User: What is the target, and where does the binder sit on it?

Advisor: The target is a helix-turn-helix (HTH) domain-containing protein from an unclassified Staphylococcus, possibly just one domain of it. The site combines helical surface with neighbouring loops and strands.

User: Here is the target sequence: MAYQLVNLQEHATFDSIQAMDNTVRQYNAQISKSHYETLNVLKQYSCKVIGVSHIKIKTIAERLGKSIRTIKNHIKFLKEQGFITVINIMRKNGGKGANAYAINPLELQQSIINCTSKSR

The starting binder is a 63-residue minibinder: QSEKERMAEIRRIAREKYAPPRDEMLAEARRRYRGKSAADGLASAYYEFRREMIRKVAEELEQ

Computed backbone of the complex, before any changes:
Amino acid sequence: MAYQLVNLQEHATFDSIQAMDNTVRQYNAQISKSHYETLNVLKQYSCKVIGVSHIKIKTIAERLGKSIRTIKNHIKFLKEQGFITVINIMRKNGGKGANAYAINPLELQQSIINCTSKSR
Amino acid sequence: QSEKERMAEIRRIAREKYAPPRDEMLAEARRRYRGKSAADGLASAYYEFRREMIRKVAEELEQ
């Protein structure tokens, strides 16, 4: 999913910081400490546009004292399990920008899990 | 009253007035994206629906 770097406020995924915090707390209970440490950094950067962070993987890695590869693996896991959605930001000059990360509402996360893990 | 507060109220009203995306819409989004990522397809369909409902509520409150 790709957005232009224009007016990310329209893409807030929660109505309040409290709603986001409550949802992330439920997610943290389902995953390992290393994964929820990464999710929590994303949450910390999701207060301006509630639920959406625009942060470089390098910054997350520095904050947690982990390798960039480890953080990339965490992001992949969080996306596959439906906790976040990766948003590709395109720069106006056509170059790639840093990604944005949307923390998914609980109802979307549950739908993703039901579709990706379901047998017939 | 700030734009952020107004938008937060509009989002709340839209969530209350329009149920989460129907299973049929999510199933269609899954079919569109099944070759690459079901998560991306479902997320795209969900956020497009929610954004449309928010726009509808904003228009209703503007009358």

How do they meet?

Advisor: The binder has two helices joined by a loop. The first reaches target residues Q9, A12 and D15, while the second lies against T13, K79, T85 and the stretch from N104 to I112. All structures and effects here are a model's predictions, plausible but untested. Each candidate is compared with the reference, the best design so far.

User: What does K4->R do in the binder's first helix?

Advisor: Predicted affinity is essentially unchanged. The lysine only grazes target Q9 and K48, and arginine keeps the charge without finding a lasting partner. The starting design remains the reference.

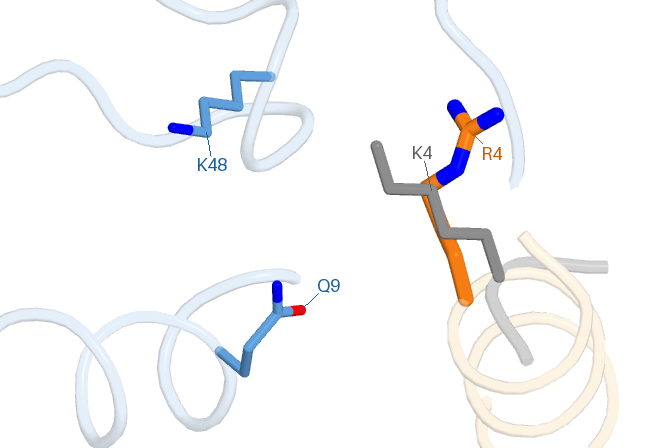
K4->R near target Q9 and K48, with the old side chain gray, the new one orange and target residues blue. Throughout, dashed lines are the polar contacts of just the one model drawn; the discussion ignores those that don't recur across predictions.

User: And A8->V, a turn further along?

Advisor: No real change in affinity is expected, so A8 stays. Alanine brushes target D15, and the bulkier valine makes no stable contact.

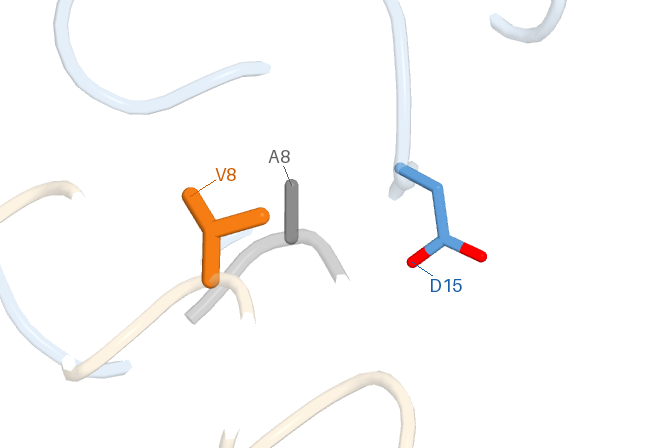
A8->V beside target D15.

User: What about R30->M, late in that helix?

Advisor: Predicted affinity rises, and this candidate becomes the reference. Neither side chain holds a steady target contact, so the cause is unclear. The benefit may be indirect, as binder D40 now packs against target K79, and binder Y47 against target H11.

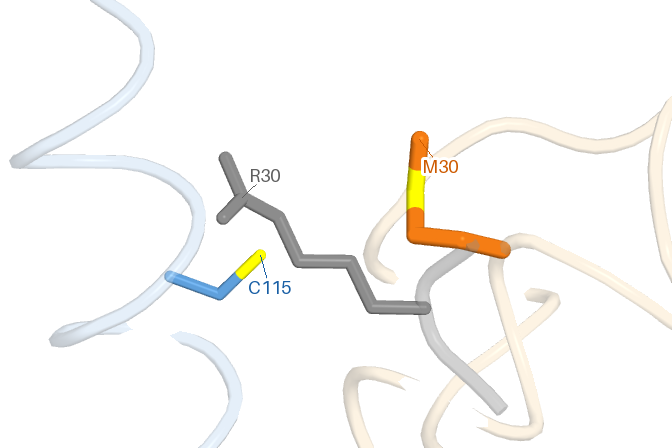
R30->M with target C115.

User: How does Y46->F fare in the second helix?

Advisor: It is expected to reduce affinity, so Y46 is retained. Phenylalanine still rests on target P105 and L108, but loses tyrosine's packing and hydrogen bond with E107. Since the two differ only by a hydroxyl, that group probably helps anchor the ring beside the carboxylate.

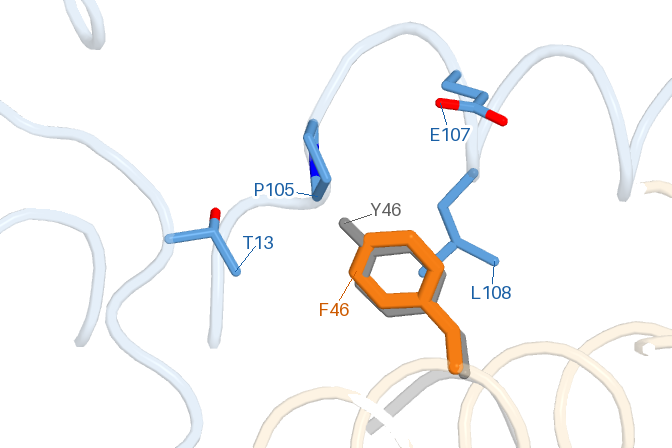
Y46->F among target T13, P105, E107 and L108.

User: What happens with P21->E in the first helix?

Advisor: Predicted affinity rises, making this the new reference. Neither residue engages the target, but the binder shifts its pose. Binder R22 gains packing and a salt bridge with target E107, while binder P20 leaves E107 and the packing gained with M30 disappears. Removing a proline may relax the helix and let R22 reach its partner.

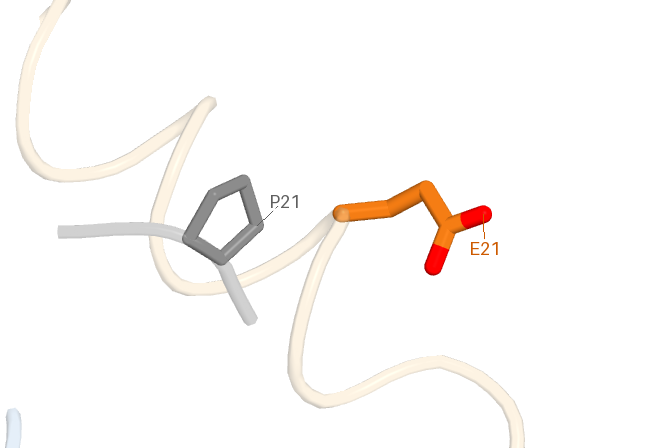
P21->E with the old binder laid onto the new pose, and no target residue close enough to draw.

User: What about R12->K in the same helix?

Advisor: Predicted affinity holds level, and R12 stays. Arginine lies against target D15 whereas lysine only skims it, suggesting that this contact contributes little.

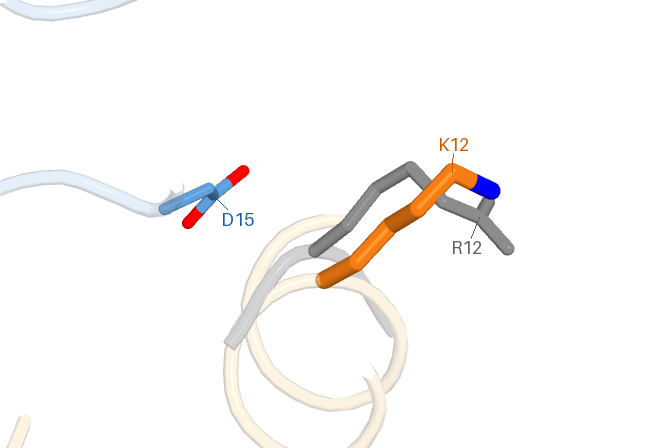
R12->K beside target D15.

User: And E62->D, near the binder's C-terminus?

Advisor: This is expected to be neutral and is not kept. Neither acidic side chain has a stable target partner. Binder A38 picks up packing on target C115, without evident benefit.

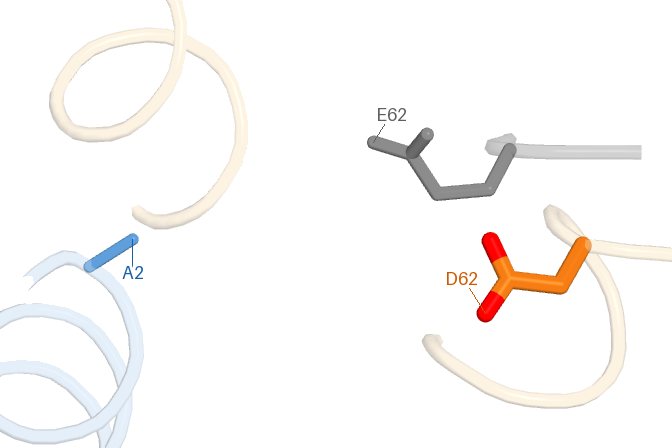
E62->D with target A2.

User: What does R11->H do in the first helix?

Advisor: Predicted affinity stays about the same, so the reference stands. Arginine packs on target A12 and hydrogen-bonds to the F14 backbone, while the shorter histidine only brushes Q9 and A12. Gains elsewhere, including a salt bridge from binder R51 to target E10, may compensate.

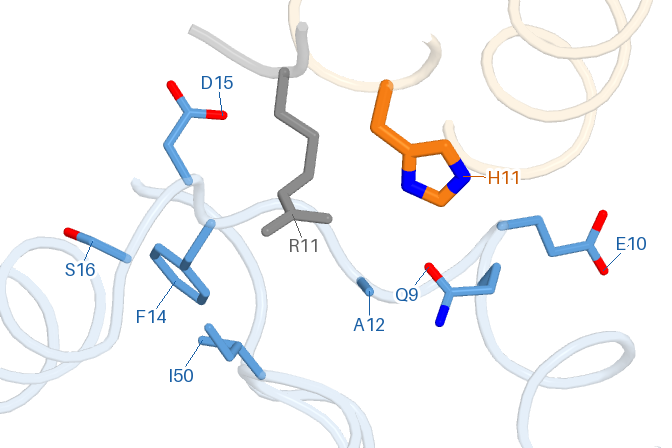
R11->H near target Q9, E10, A12, F14 and D15.

User: How about L26->D, further along that helix?

Advisor: Predicted affinity falls, and L26 remains. Aspartate trades leucine's packing on target E107 for a hydrogen bond to S111, and binder R22 also stops packing on E107. A negative charge near that glutamate is probably unfavorable, as is the loss of nonpolar surface.

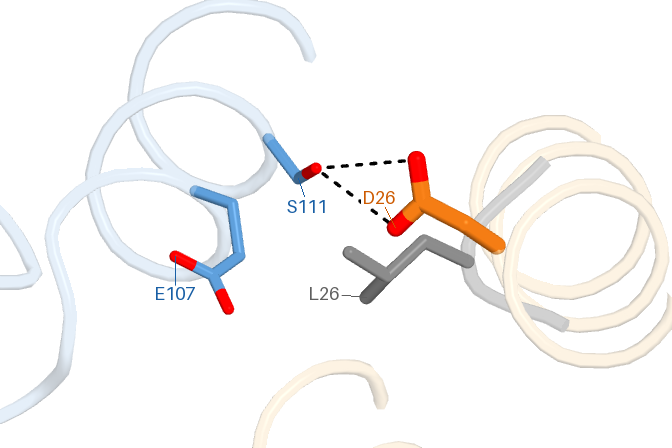
L26->D beside target E107 and S111.

User: What does R34->Y do in the binder's loop?

Advisor: It is expected to enhance affinity and joins the reference. Arginine only grazes target S119, whereas tyrosine packs against R120, and binder A38 settles onto target C115. An aromatic ring plausibly suits R120 better than another positive charge does.

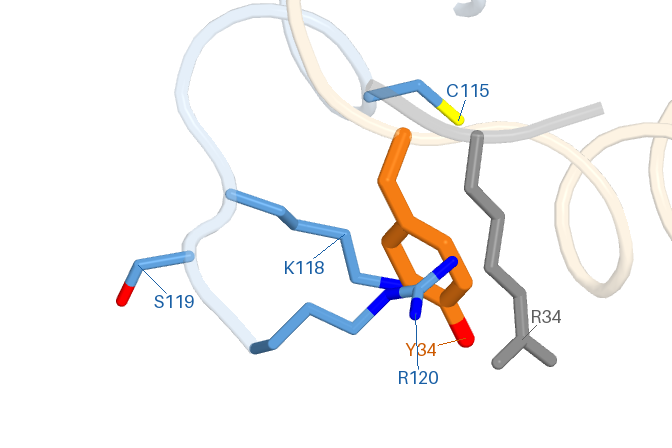
R34->Y near target C115, K118, S119 and R120.

User: And its neighbour, Y33->G?

Advisor: Predicted affinity falls sharply, so Y33 stays. The tyrosine itself makes only glancing contact with target C115, and glycine makes none. However, C115 also loses the packing that binder M30 has by now developed, along with a backbone-to-backbone hydrogen bond to binder G35. Tyrosine probably supports the loop's shape, which flexible glycine cannot hold.

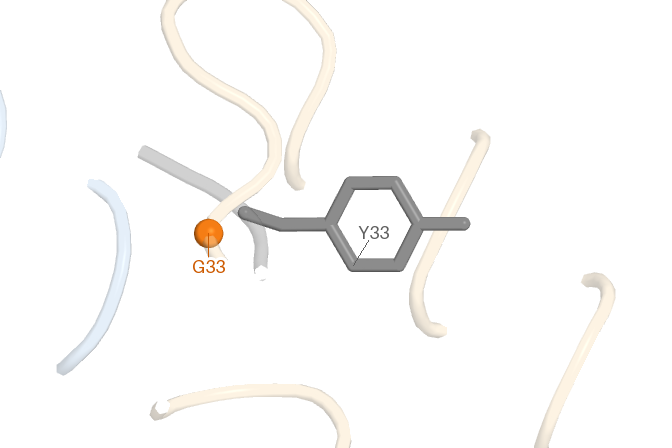
Y33->G, with no target residue close enough to draw.

User: What about D40->E in the second helix?

Advisor: Little change in affinity is expected, and D40 is retained. The longer glutamate loses aspartate's salt bridge to target K79, so that pairing appears dispensable.

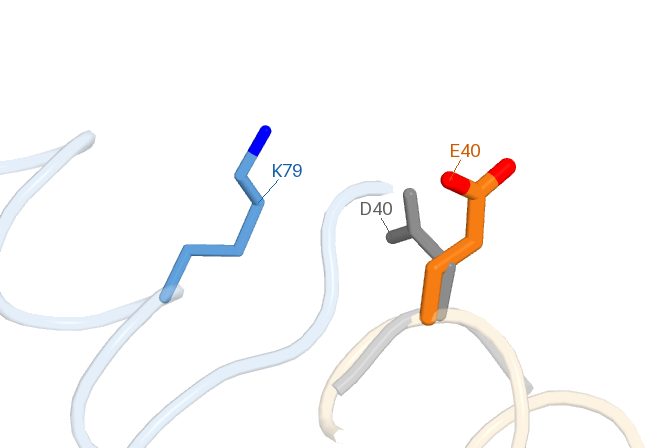
D40->E beside target K79.

User: How does Y47->L fare in that helix?

Advisor: Predicted affinity falls, leaving Y47 in place. Tyrosine packs against target M1, T13, T85 and L108 and hydrogen-bonds to N104. Leucine has no hydroxyl and only skims M1, Y3, T13, T85 and I87. It seems too small to fill this space, and new contacts elsewhere do not make up the difference.

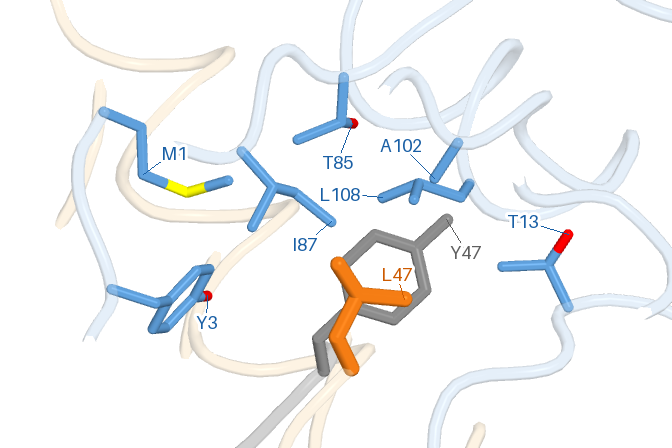
Y47->L among target M1, Y3, T13, T85, I87 and L108.

User: What about R50->V, one turn further on?

Advisor: Predicted affinity barely moves, so the reference is unchanged. Valine keeps arginine's packing on target T13 but gives up its hydrogen bond to the A12 backbone. Meanwhile, binder R15 switches its salt bridge from target D15 to E107.

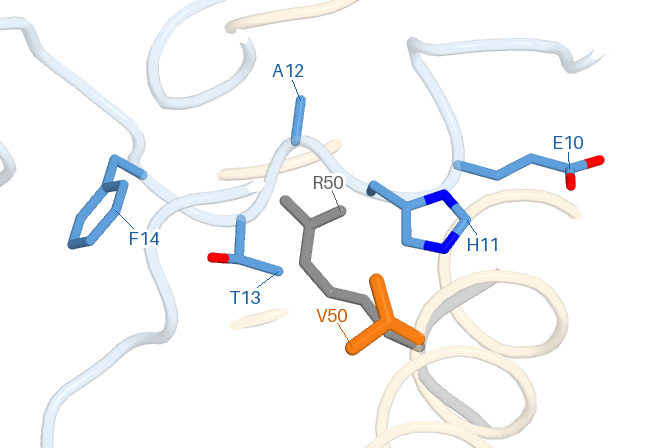
R50->V beside target H11, A12 and T13.

User: And R50->M?

Advisor: This substitution is expected to enhance affinity, and it is carried forward. Methionine also keeps the T13 packing and loses the hydrogen bond, and binder R15 again leaves D15. Here, though, binder K4 engages target I50 and the C47 backbone, and binder R11 bonds to the A12 backbone. Valine's neutral result suggests that removing the charge is not enough; a long, flexible nonpolar chain may let the helices seat better.

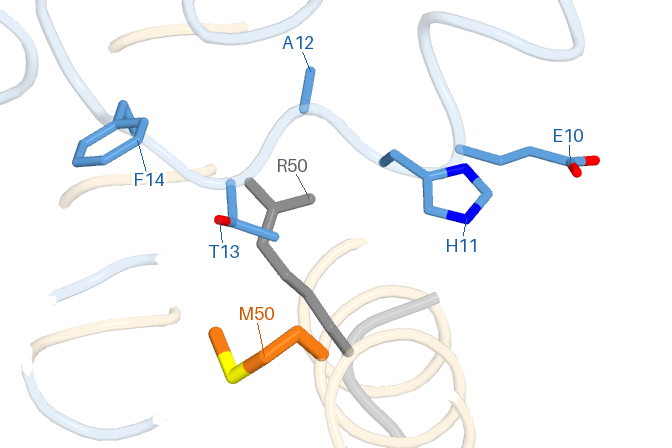
R50->M beside target H11, A12 and T13.

User: Back in the first helix, what does L26->V do?

Advisor: Predicted affinity drops steeply, and L26 is kept. Valine loses the packing on target E107 and only brushes S111, while the contacts just gained by binder K4 and R11 vanish. With both aspartate and valine faring poorly, this position probably needs leucine's nonpolar reach. Valine is also less comfortable in a helix.

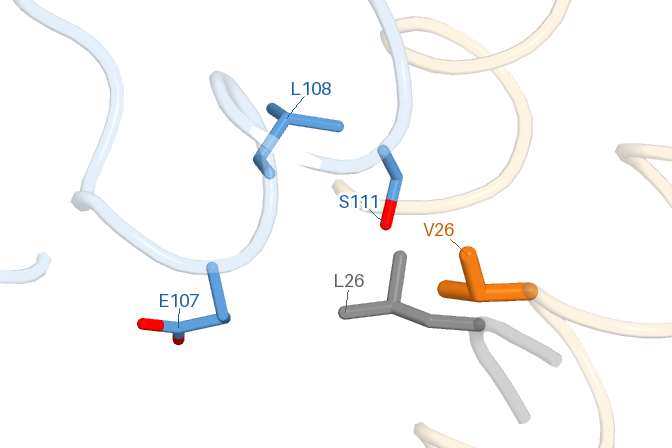
L26->V near target E107, L108 and S111.

User: What about R11->K?

Advisor: Affinity is expected to remain much the same, so R11 stays. Arginine now hydrogen-bonds to target Q9 and the A12 backbone and lies along A12 through D15. Lysine retains just the backbone bond and the D15 packing. As with histidine, fewer contacts here carry no clear penalty.

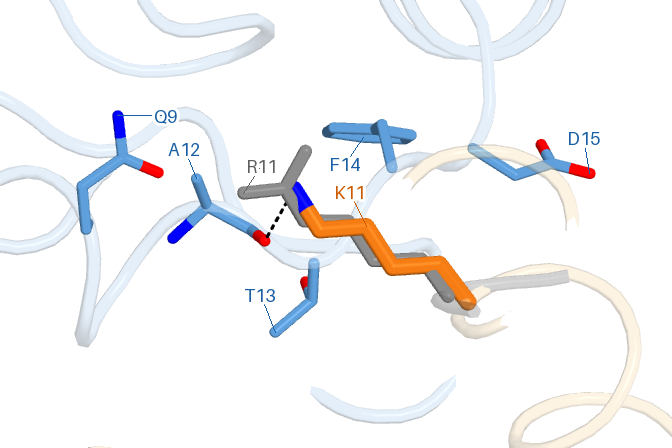
R11->K along target Q9, A12, T13, F14 and D15.

User: How does Y46->F fare on the current reference?

Advisor: Predicted affinity falls again, and tyrosine stays. Phenylalanine once more keeps target P105 and L108 but loses its hold on E107. The same result in a different background strengthens the case for the hydroxyl.

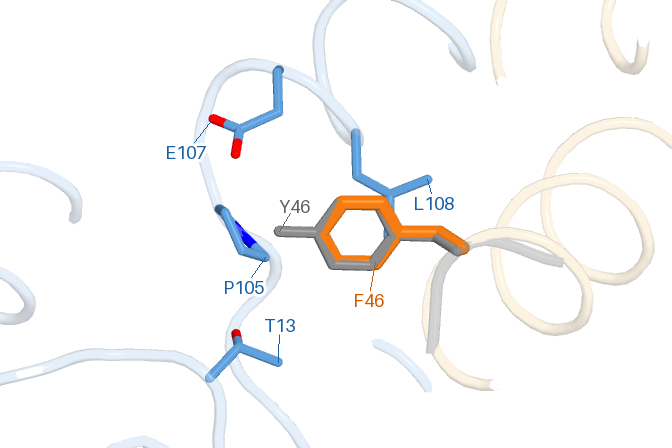
Y46->F on the updated reference, among target T13, P105, E107 and L108.

User: What does R22->A do in the first helix?

Advisor: It is expected to reduce affinity greatly and is not adopted. Alanine cannot reach target E107, so both the salt bridge and the packing disappear, and binder R11 loses some of its contacts too. This fits the idea that P21->E helps by bringing R22 into play.

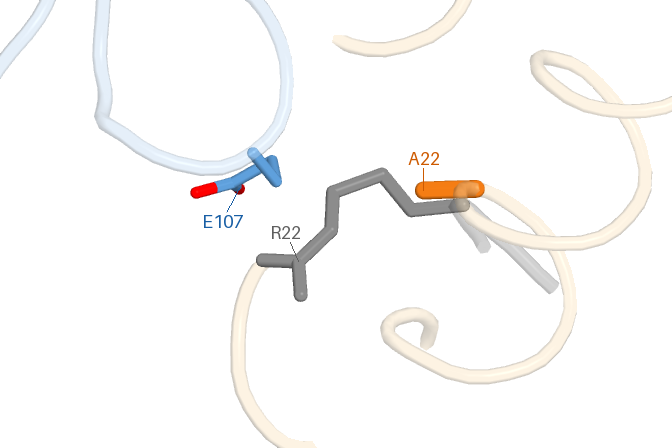
R22->A beside target E107.

User: Which design comes out best overall?

Advisor: The one combining P21->E, R30->M, R34->Y and R50->M. Its predicted affinity is far above the starting design's, and its interface is modelled with confidence.

Its sequence is: QSEKERMAEIRRIAREKYAPERDEMLAEAMRRYYGKSAADGLASAYYEFMREMIRKVAEELEQ

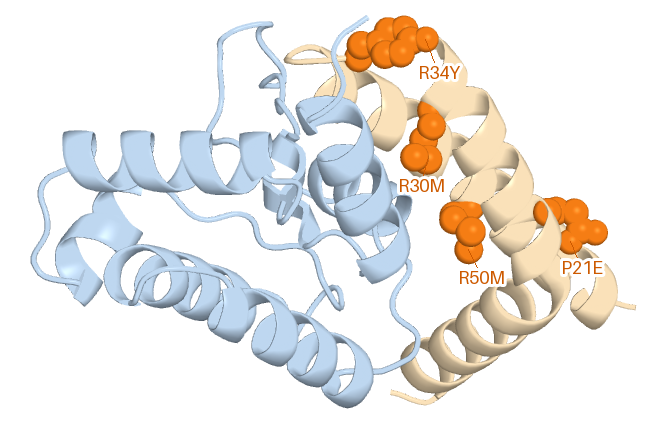
The whole final complex, with the target pale blue, the binder pale orange and side chains that differ from the start as orange spheres.

User: So what does this target want from a binder?

Advisor: The predictions favor surrounding target E107 with a long positive side chain at binder position 22, leucine at 26 and tyrosine, hydroxyl included, at 46. Glutamate is preferred to proline at 21, apparently because it helps position R22. Binder Y47 supplies a large ring against target T13, T85 and L108 and a hydrogen bond to N104, while methionine at 50 suits T13.

Around the binder's loop, the predictions favor methionine at 30 against target S111 and C115, tyrosine at 33 as a likely support, and tyrosine at 34 against target R120. Binder positions 4, 8, 11, 12, 40 and 62 tolerate the substitutions tried. The changes to avoid are truncating R22, shortening L26 or making it acidic, putting glycine at 33, removing the Y46 hydroxyl, and replacing the Y47 ring with a smaller aliphatic side chain.